# Side-Chain Swaps in a Minibinder for an Aldolase

The target is the bifunctional 4-hydroxy-2-oxoglutarate aldolase/2-dehydro-3-deoxy-phosphogluconate aldolase from Alicyclobacillaceae, possibly only one domain of it.

Target sequence: MSRSEVLEEIRTTGLIAILRGYAGRAVPSIVESLIAGGCRAVEVTMNSESAVDLIAELAERFKGRAQIGAGTVLSPQDAEHAIRAGAAFLVAPNLNPQVLQVANTKGCAVFPGAMTPTEIEQAYSLGADAVKVFPSDVLGPAYIRAVRAPLPHIPLVPTGGVSQENAADYIRAGAIAVGVGSHLVPKAATDGTMPQLVQTATEEFLAVIQSAKRALSPS

Starting minibinder, 64 residues: SSWDDLSPEEKIAELERIAVALYKLLQRLKKAGAPDEAQEAVEELIEYLGEEARELQEELEEES

Predicted starting complex, target first:
């Protein structure tokens, strides 16, 4: 799947699920539940135990059902390892030009993190497919709207503190998708024993996002 | 059937069914602007059910 097709799939659902710090044995069950709930993009953070092997397992297991990416990709070596493992996209909290260089050379979708208009524009000019606005909970959806006014061509993915209560506001502000961590995986379900709880949380989150997207469609 | 008649797998499923119902209640409480104490009480119940399910799951894995 090309990087533009990966981005379009993310734009269609409006959601990237972020898995940080779960026990590796729980992750496949959690991912299955997210996908059953309608999520189509899941990132595993590179600082997770055995992250490269886990990405390889998930990418193979969920081939054709969801895009498995790598998060917290801070170095070109991590980028290369993640891509070799089968990651469909790379996500980072920051902008490292060497990570973008690896992604661009390999034809892999990449979503660097940035906060300010200068960083956002620089990330896009270096070849980012979309820019993760992190941490978004500091300034909220109004910030997204403000940045989008002079930079309407840059796809933004607000991340950090996104919940069912504010996700629609981010979409209405012009975000193409939101990055969501703990609000998709209730604390009771983090060991993988409550798959229907994860599925329900995901369905409800996507319903909020899709309702907001439909409201933005021309009539 | 009573709780004592359920297998560990059935108990886990029942705990999850209750947790899902409580999760849906929590979302309604948030939309309604319910007091923080009410929201926290429901969150604590969901977490309690998760702990009970985890303990049952660990017992099943130890016996396999």
């Amino acid at each position: 799947m090309s990087r533009s097709e990966v981005l379009e799939e993310i734009r269609t659902t409006g959601l990237i699920a972020i898995l940080r710090g779960y026990a590796g044995r729980a992750v496949p069950s959690i991912v299955e539940s997210l996908i059953a709930g309608g999520c189509r993009a899941v990132e595993v953070t590179m600082n997770s135990e055995s992250a490269v092997d886990l990405i390889a397992e998930l990418a193979e297991r969920f081939k054709g059902r969801a895009q498995i990416g790598a998060g917290t990709v801070l170095s070109p070596q991590d980028a290369e390892h993640a891509i070799r493992a089968g990651a469909a996209f790379l996500v980072a909290p920051n902008l490292n030009p060497q990570v973008l260089q690896v992604a661009n050379t390999k034809g892999c979708a990449v979503f660097p993190g940035a906060m300010t208009p200068t960083e956002i524009e620089q990330a896009y000019s270096l070849g980012a497919d979309a820019v993760k606005v992190f941490p978004s909970d500091v300034l909220g959806p109004a910030y997204i709207r403000a940045v989008r006014a002079p930079l309407p061509h840059i796809p933004l993915v607000p991340t950090g503190g996104v919940s069912q209560e504010n996700a629609a506001d981010y979409i209405r502000a012009g975000a193409i998708a939101v990055g969501v961590g703990s609000h998709l995986v209730p604390k009771a379900a983090t060991d993988g024993t409550m798959p229907q709880l994860v599925q329900t949380a995901t369905e409800e989150f996507l319903a909020v996002i899709q309702s907001a997207k439909r409201a933005l469609s021309p009539s | 059937s009573s709780w004592d008649d359920l297998s560990p797998e059935e108990k886990i499923a029942e705990l999850e069914r209750i947790a899902v119902a409580l999760y849906k209640l929590l979302q309604r409480l948030k939309k309604a602007g319910a007091p923080d104490e009410a929201q926290e009480a429901v969150e604590e119940l969901i977490e309690y059910l998760g702990e009970e399910a985890r303990e049952l799951q660990e017992e099943l894995e130890e016996e396999s």

Structures and binding outcomes alike are computed here, not measured, so read every effect on binding as a prediction.

## E to S at position 16

E16 lies on the binder's first helix. It rests against the target's M194, P195 and Q196, and its side chain hydrogen-bonds to the target's backbone at Q196 and L197. Does swapping E to S here give the target a stronger partner than the starting design?

No, the model predicts a weaker one, and the starting design remains the running best. S16 keeps only slight contact with the target's T193, M194 and Q196, and the hydrogen bonds to the backbone are gone. The likely reason is size: serine is polar but much shorter than glutamate, and it has no negative charge.

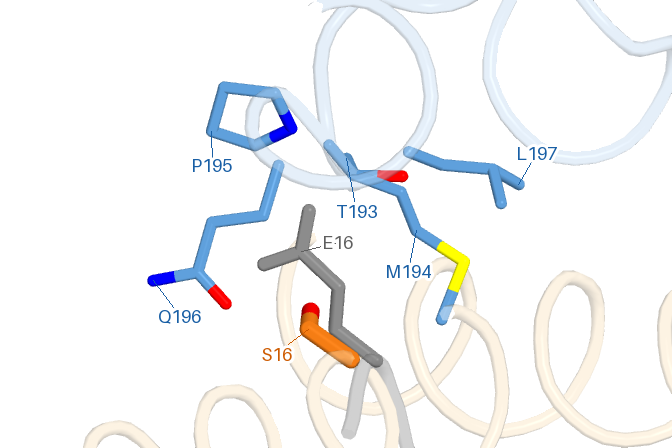
E16S in close-up, with the old side chain in gray, the new one in orange and the target's T193, M194, P195, Q196 and L197 in blue. Throughout, dashed lines are the polar contacts of just the one model drawn; only those that persist from model to model count as bonds in the text.

## E to L at position 16, Y to W at position 23, Q to A at position 27

All three positions are on the first helix. E16 has the contacts just described. Y23 hydrogen-bonds to the target's Q164 and lies against its P186, L197, T200, A201 and E204, while Q27 also touches Q164. Do these three swaps together disrupt the binder's predicted association with the target?

Yes, severely: the design is predicted to bind far worse than the running best, which stays in place. The model no longer settles on a dependable docked arrangement, so there are no new contacts to read. Leucine cannot replace glutamate's charge or hydrogen bonding, which may contribute, but three swaps made together cannot be told apart.

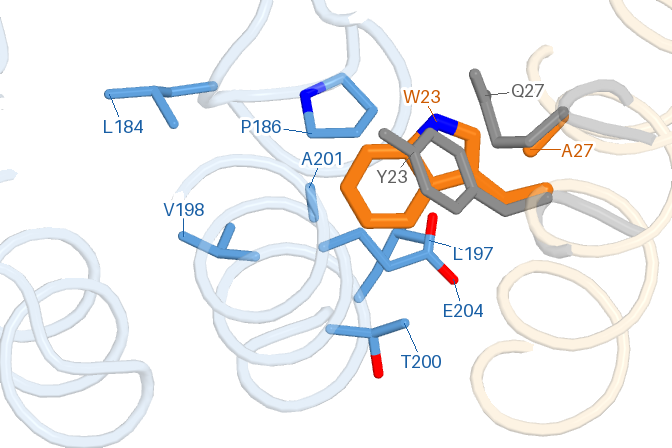
Y23W and Q27A laid onto the earlier design's pose, with the target's L184, P186, L197, V198, T200, A201 and E204.

## Y to M at position 23

Now Y23 changes alone. Tyrosine offers an aromatic ring to the target's P186, L197, T200, A201 and E204, and a hydrogen bond to Q164. Is binding impaired by swapping it for methionine, which is also sizeable but flexible and not aromatic?

Yes, the prediction is a large loss, and the running best is unchanged. No reliable placement on the target emerges for this design. Methionine has neither the ring nor the hydroxyl group, and the target surface here probably relies on at least one of them.

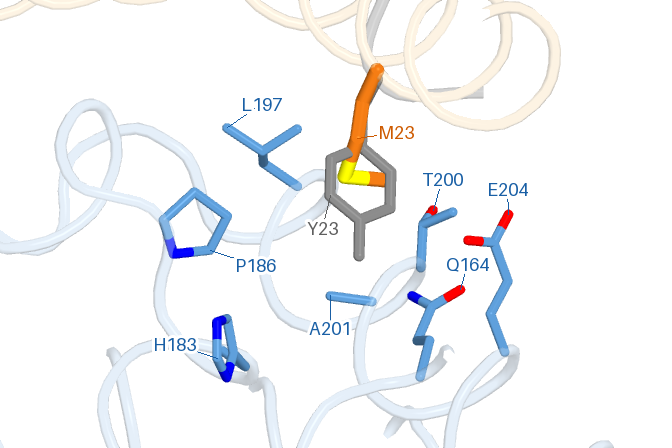
Y23M in close-up, with the target's Q164, H183, P186, L197, T200, A201 and E204.

## A to S at position 19

A19, on the first helix, sits against the target's M194. Serine is only slightly larger than alanine but brings a hydroxyl group. A colleague thinks the A19S design binds the target more poorly than the running best. Do the predictions agree?

They do: it is predicted to bind far more poorly, and the running best stands. The model again loses a trustworthy docked pose. One plausible reason is that a polar group suits the largely nonpolar side chain of M194 less well than a plain methyl does, though so large a drop from so small a change is more than the contacts can explain.

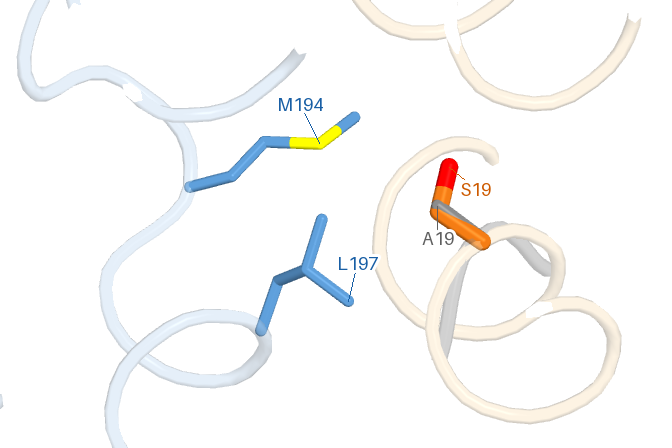
A19S in close-up, with the target's M194 and L197.

## E to A at position 16, Y to H at position 23, L to A at position 49

E16 and Y23 keep their roles from the starting design: the first bonds to the target's backbone at Q196 and L197, the second covers the patch from P186 to E204 and bonds to Q164. L49, on the second helix, makes only light contact with the target's M194. Should this triple swap be considered a gain-of-binding variant?

No, it is predicted to lose binding, and by a wide margin, so nothing is carried forward. The interface cannot be modelled with any certainty. Alanine removes the acid at 16, and histidine is a smaller ring than tyrosine. Either could matter, but this design alone cannot say which does.

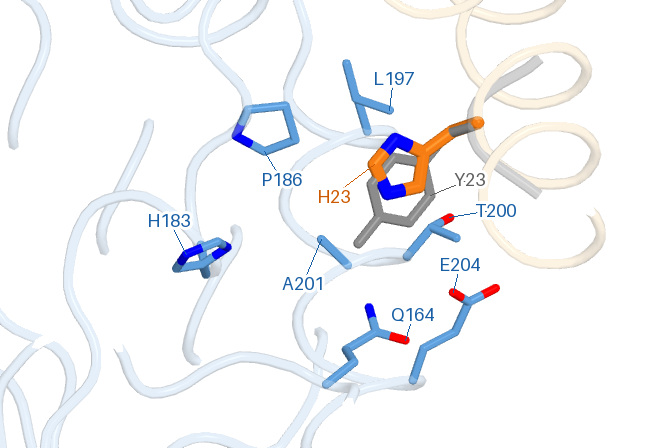
Y23H laid onto the earlier design's pose, with the target's Q164, H183, P186, L197, T200, A201 and E204.

## E to L at position 16

Here the leucine swap stands alone. E16 still touches the target's M194, P195 and Q196 and bonds to the backbone of Q196 and L197. Leucine is of broadly similar bulk but nonpolar. Would it make a stronger partner for the target?

No, a far weaker one is predicted, and the running best holds. The docked position becomes unreliable. Since leucine keeps much of the bulk but none of the charge or hydrogen-bonding ability, the polar acid group seems to be what this spot needs.

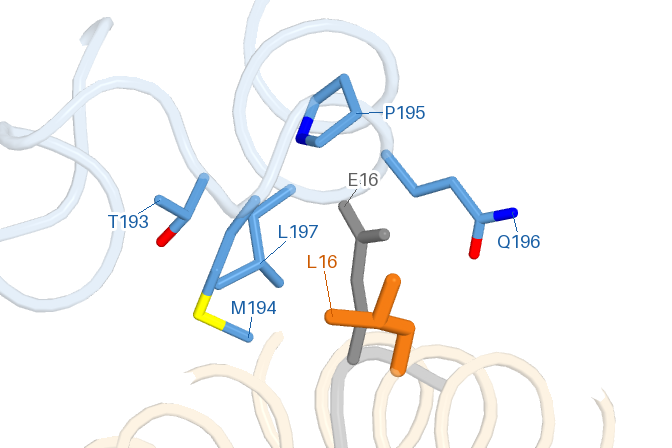
E16L in close-up, with the target's T193, M194, P195, Q196 and L197.

## K to N at position 30

K30, further along the first helix, makes a marginal contact with the target's E165. Asparagine is shorter and uncharged. Does the swap disrupt the modelled association?

Yes, it is predicted to weaken it, though far less drastically than the loss of the acid at 16, and the running best stays. Oddly, N30 sits more fully against E165 than K30 did. The contacts therefore do not explain the decline.

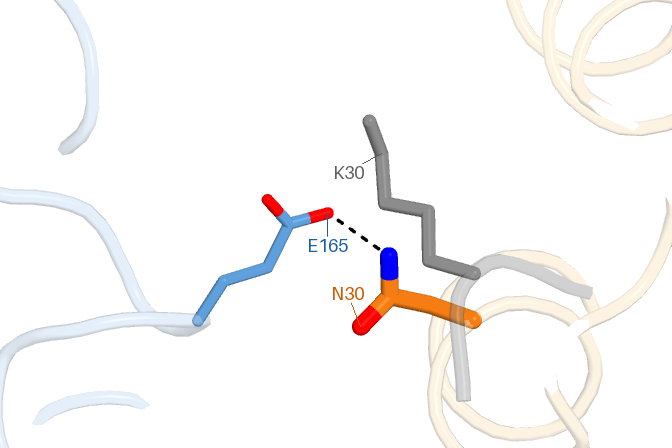
K30N in close-up, with the target's E165.

## V to W at position 20

V20, on the first helix, nestles against the target's Q196, L197 and T200. Tryptophan is also largely nonpolar but much bigger. Is binding impaired by this swap?

Yes, heavily, according to the prediction, and the running best does not move. No dependable pose remains. The likeliest cause is size: a space that suits valine may not admit a side chain as large as tryptophan.

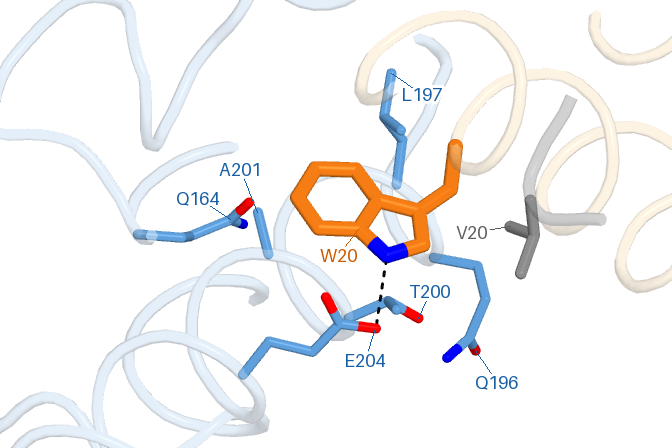
V20W in close-up, with the target's Q164, Q196, L197, T200, A201 and E204.

## L to A at position 49

L49 on the second helix, seen earlier as part of a triple swap, now changes alone. Its only contact is a light one with the target's M194. Is it true, as a colleague suspects, that the L49A design binds more poorly than the running best?

No, predicted binding is comparable, and the running best is kept. A49 makes the same light contact with M194, so little seems to depend on this side chain. That also suggests the earlier triple swap failed because of E16A, Y23H or both.

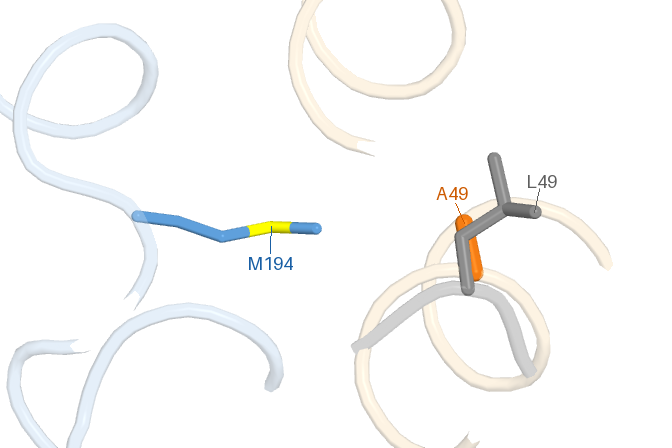
L49A in close-up, with the target's M194.

## Q to M at position 27

Q27, one turn along the first helix from Y23, rests on the target's Q164. Methionine is similar in length but nonpolar. Should Q27M be considered a gain-of-binding variant?

Yes, it is predicted to gain binding, and it becomes the running best. M27 keeps the contact with Q164 and adds one with the target's E204. The extra contact probably helps, perhaps through the nonpolar part of the glutamate side chain.

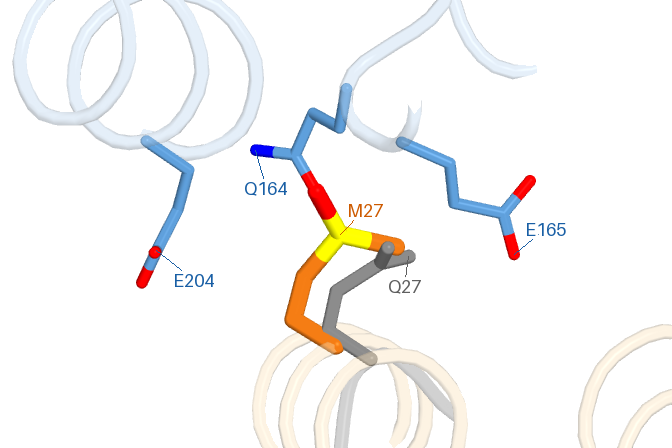
Q27M in close-up, with the target's Q164, E165 and E204.

## Y to V at position 23

With M27 in place, Y23 lies against the target's P186, L197, A201 and E204; its hydrogen bond to Q164 is no longer seen in this model. Does replacing it with valine, small and nonpolar, make a stronger partner than the running best?

No, a far weaker one is expected, and the Q27M design stays in front. The model finds no secure pose. Valine is much smaller than tyrosine and has no ring, so it probably leaves much of this patch uncovered.

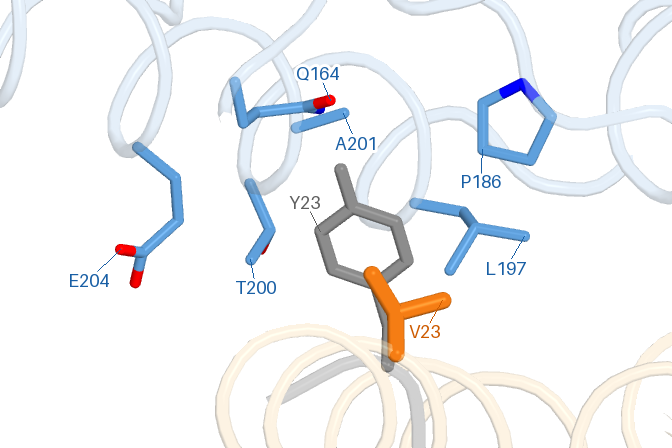
Y23V in close-up, with the target's Q164, P186, L197, T200, A201 and E204.

## Y to R at position 23

The same tyrosine, with the same four neighbors, is now swapped for arginine, which is long and positively charged. The target's E204 is negatively charged and close by. Does Y23R disrupt the association?

Yes, profoundly, by prediction, and the running best remains. Again the docking cannot be pinned down. Any attraction to E204 evidently does not make up for the lost tyrosine, perhaps because a charge sits poorly beside the nonpolar P186, L197 and A201.

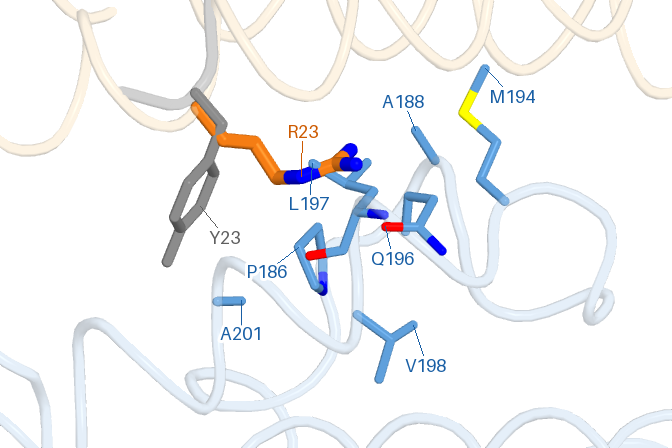
Y23R laid onto the earlier design's pose, with the target's P186, A188, M194, Q196, L197, V198 and A201.

## E to D at position 16

E16 in the running best touches the target's M194 and Q196 and hydrogen-bonds to the backbone of Q196 and L197. Aspartate carries the same negative charge on a shorter side chain. Is binding impaired?

Not at all; it is predicted to improve, and E16D joins Q27M in the new running best. D16 reproduces the contacts and hydrogen bonds of E16. Keeping the acid group fits with keeping the binding, but the contacts do not show why the shorter acid does better, especially as M27's contact with Q164 and K30's with E165 drop out of this model.

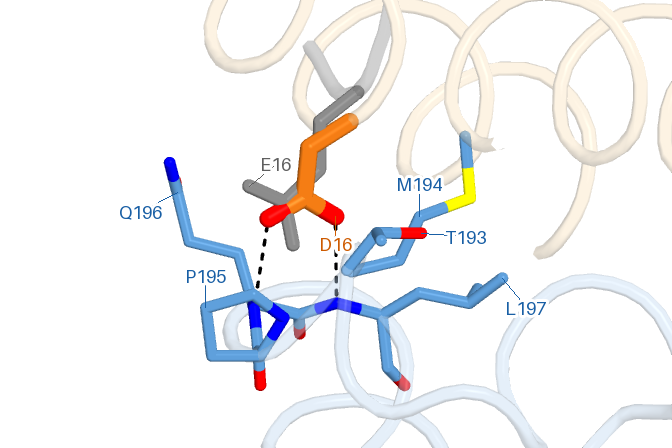
E16D in close-up, with the target's T193, M194, P195, Q196 and L197.

## A to I at position 38, R to L at position 54, E to R at position 58

These three positions are on the second helix. R54 rests on the target's D191, while A38 and E58 have no steady contact with the target. A colleague thinks this triple swap binds more poorly than the running best. Do the predictions bear that out?

No, stronger binding is predicted, and all three swaps are carried forward. L54 still lies against D191, even though it gives up a positive charge beside a negative one, and I38 and R58 remain without steady contact. The contacts do not explain the gain, and it cannot be assigned to any one swap.

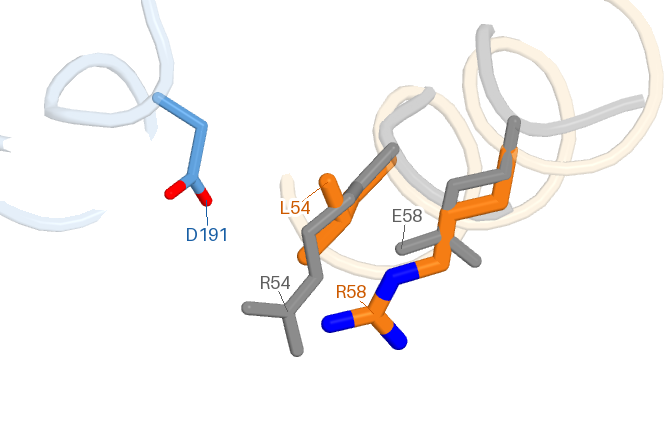
R54L and E58R in close-up, with the target's D191.

## D to A at position 16, E to Q at position 47, Q to D at position 57

D16 holds the target's M194 and Q196 and bonds to the backbone of Q196 and L197. On the second helix, E47 lightly touches the target's K187 and A188, and Q57 sits against T193. Should this combination be considered a gain-of-binding variant?

No, a large loss of binding is predicted, and the running best is retained. The pose is no longer reliable. Removing the acid at 16 is a reasonable suspect, since alanine cannot make its hydrogen bonds, but the other two swaps may share the blame.

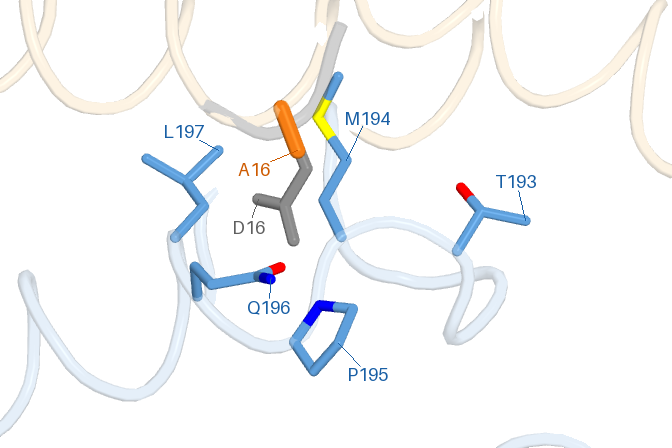
D16A in close-up, with the target's T193, M194, P195, Q196 and L197.

## K to V at position 30

In the running best, K30 forms a salt bridge with the target's E165. Valine is shorter, nonpolar and uncharged. Does K30V give the target a stronger partner?

No, an equivalent one is predicted, so the running best keeps its lysine. V30 still rests against E165. The salt bridge therefore seems to add little to the predicted binding, and loss of charge alone is a poor explanation for the weaker K30N design.

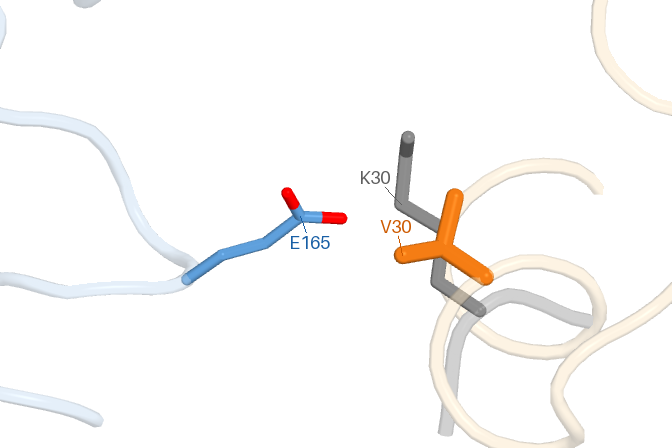
K30V in close-up, with the target's E165.

## The best design

The overall best carries E16D, Q27M, A38I, R54L and E58R, and is predicted to bind far better than the starting design.

Its sequence: SSWDDLSPEEKIAELDRIAVALYKLLMRLKKAGAPDEIQEAVEELIEYLGEEALELQRELEEES

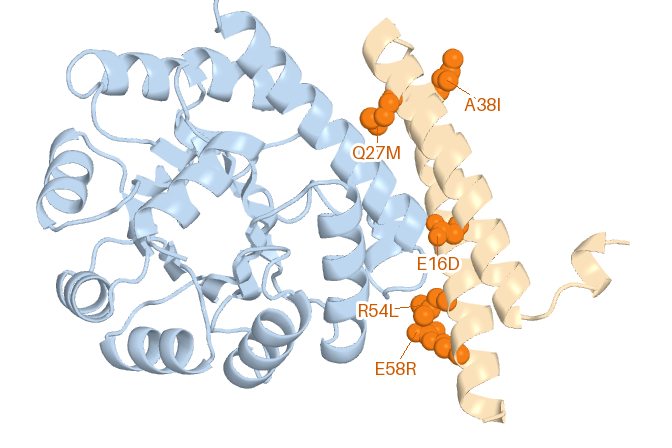
The whole final complex, with the target in pale blue, the binder in pale orange and the side chains that differ from the start as orange spheres.

## What this target wants from a binder

The predictions favor a first helix that carries most of the interface. At position 16 they favor a short acid that hydrogen-bonds to the target's backbone at Q196 and L197: aspartate over glutamate, with serine weaker and leucine far weaker. At 23 they favor tyrosine against the target's P186, L197, A201 and E204. Methionine, valine and arginine each fail there alone, while tryptophan and histidine were tried only alongside other swaps.

Between these two, small and nonpolar is the safer choice: alanine at 19, facing M194, and valine at 20, facing Q196, L197 and T200. A hydroxyl at 19 or a tryptophan at 20 is best avoided. At 27, methionine is favored over glutamine.

Other positions are more forgiving or less clear. Position 30, beside E165, accepts lysine or valine, but asparagine did worse in the starting design. Position 49 tolerates alanine. On the second helix, isoleucine at 38, leucine at 54 and arginine at 58 are favored only as a set.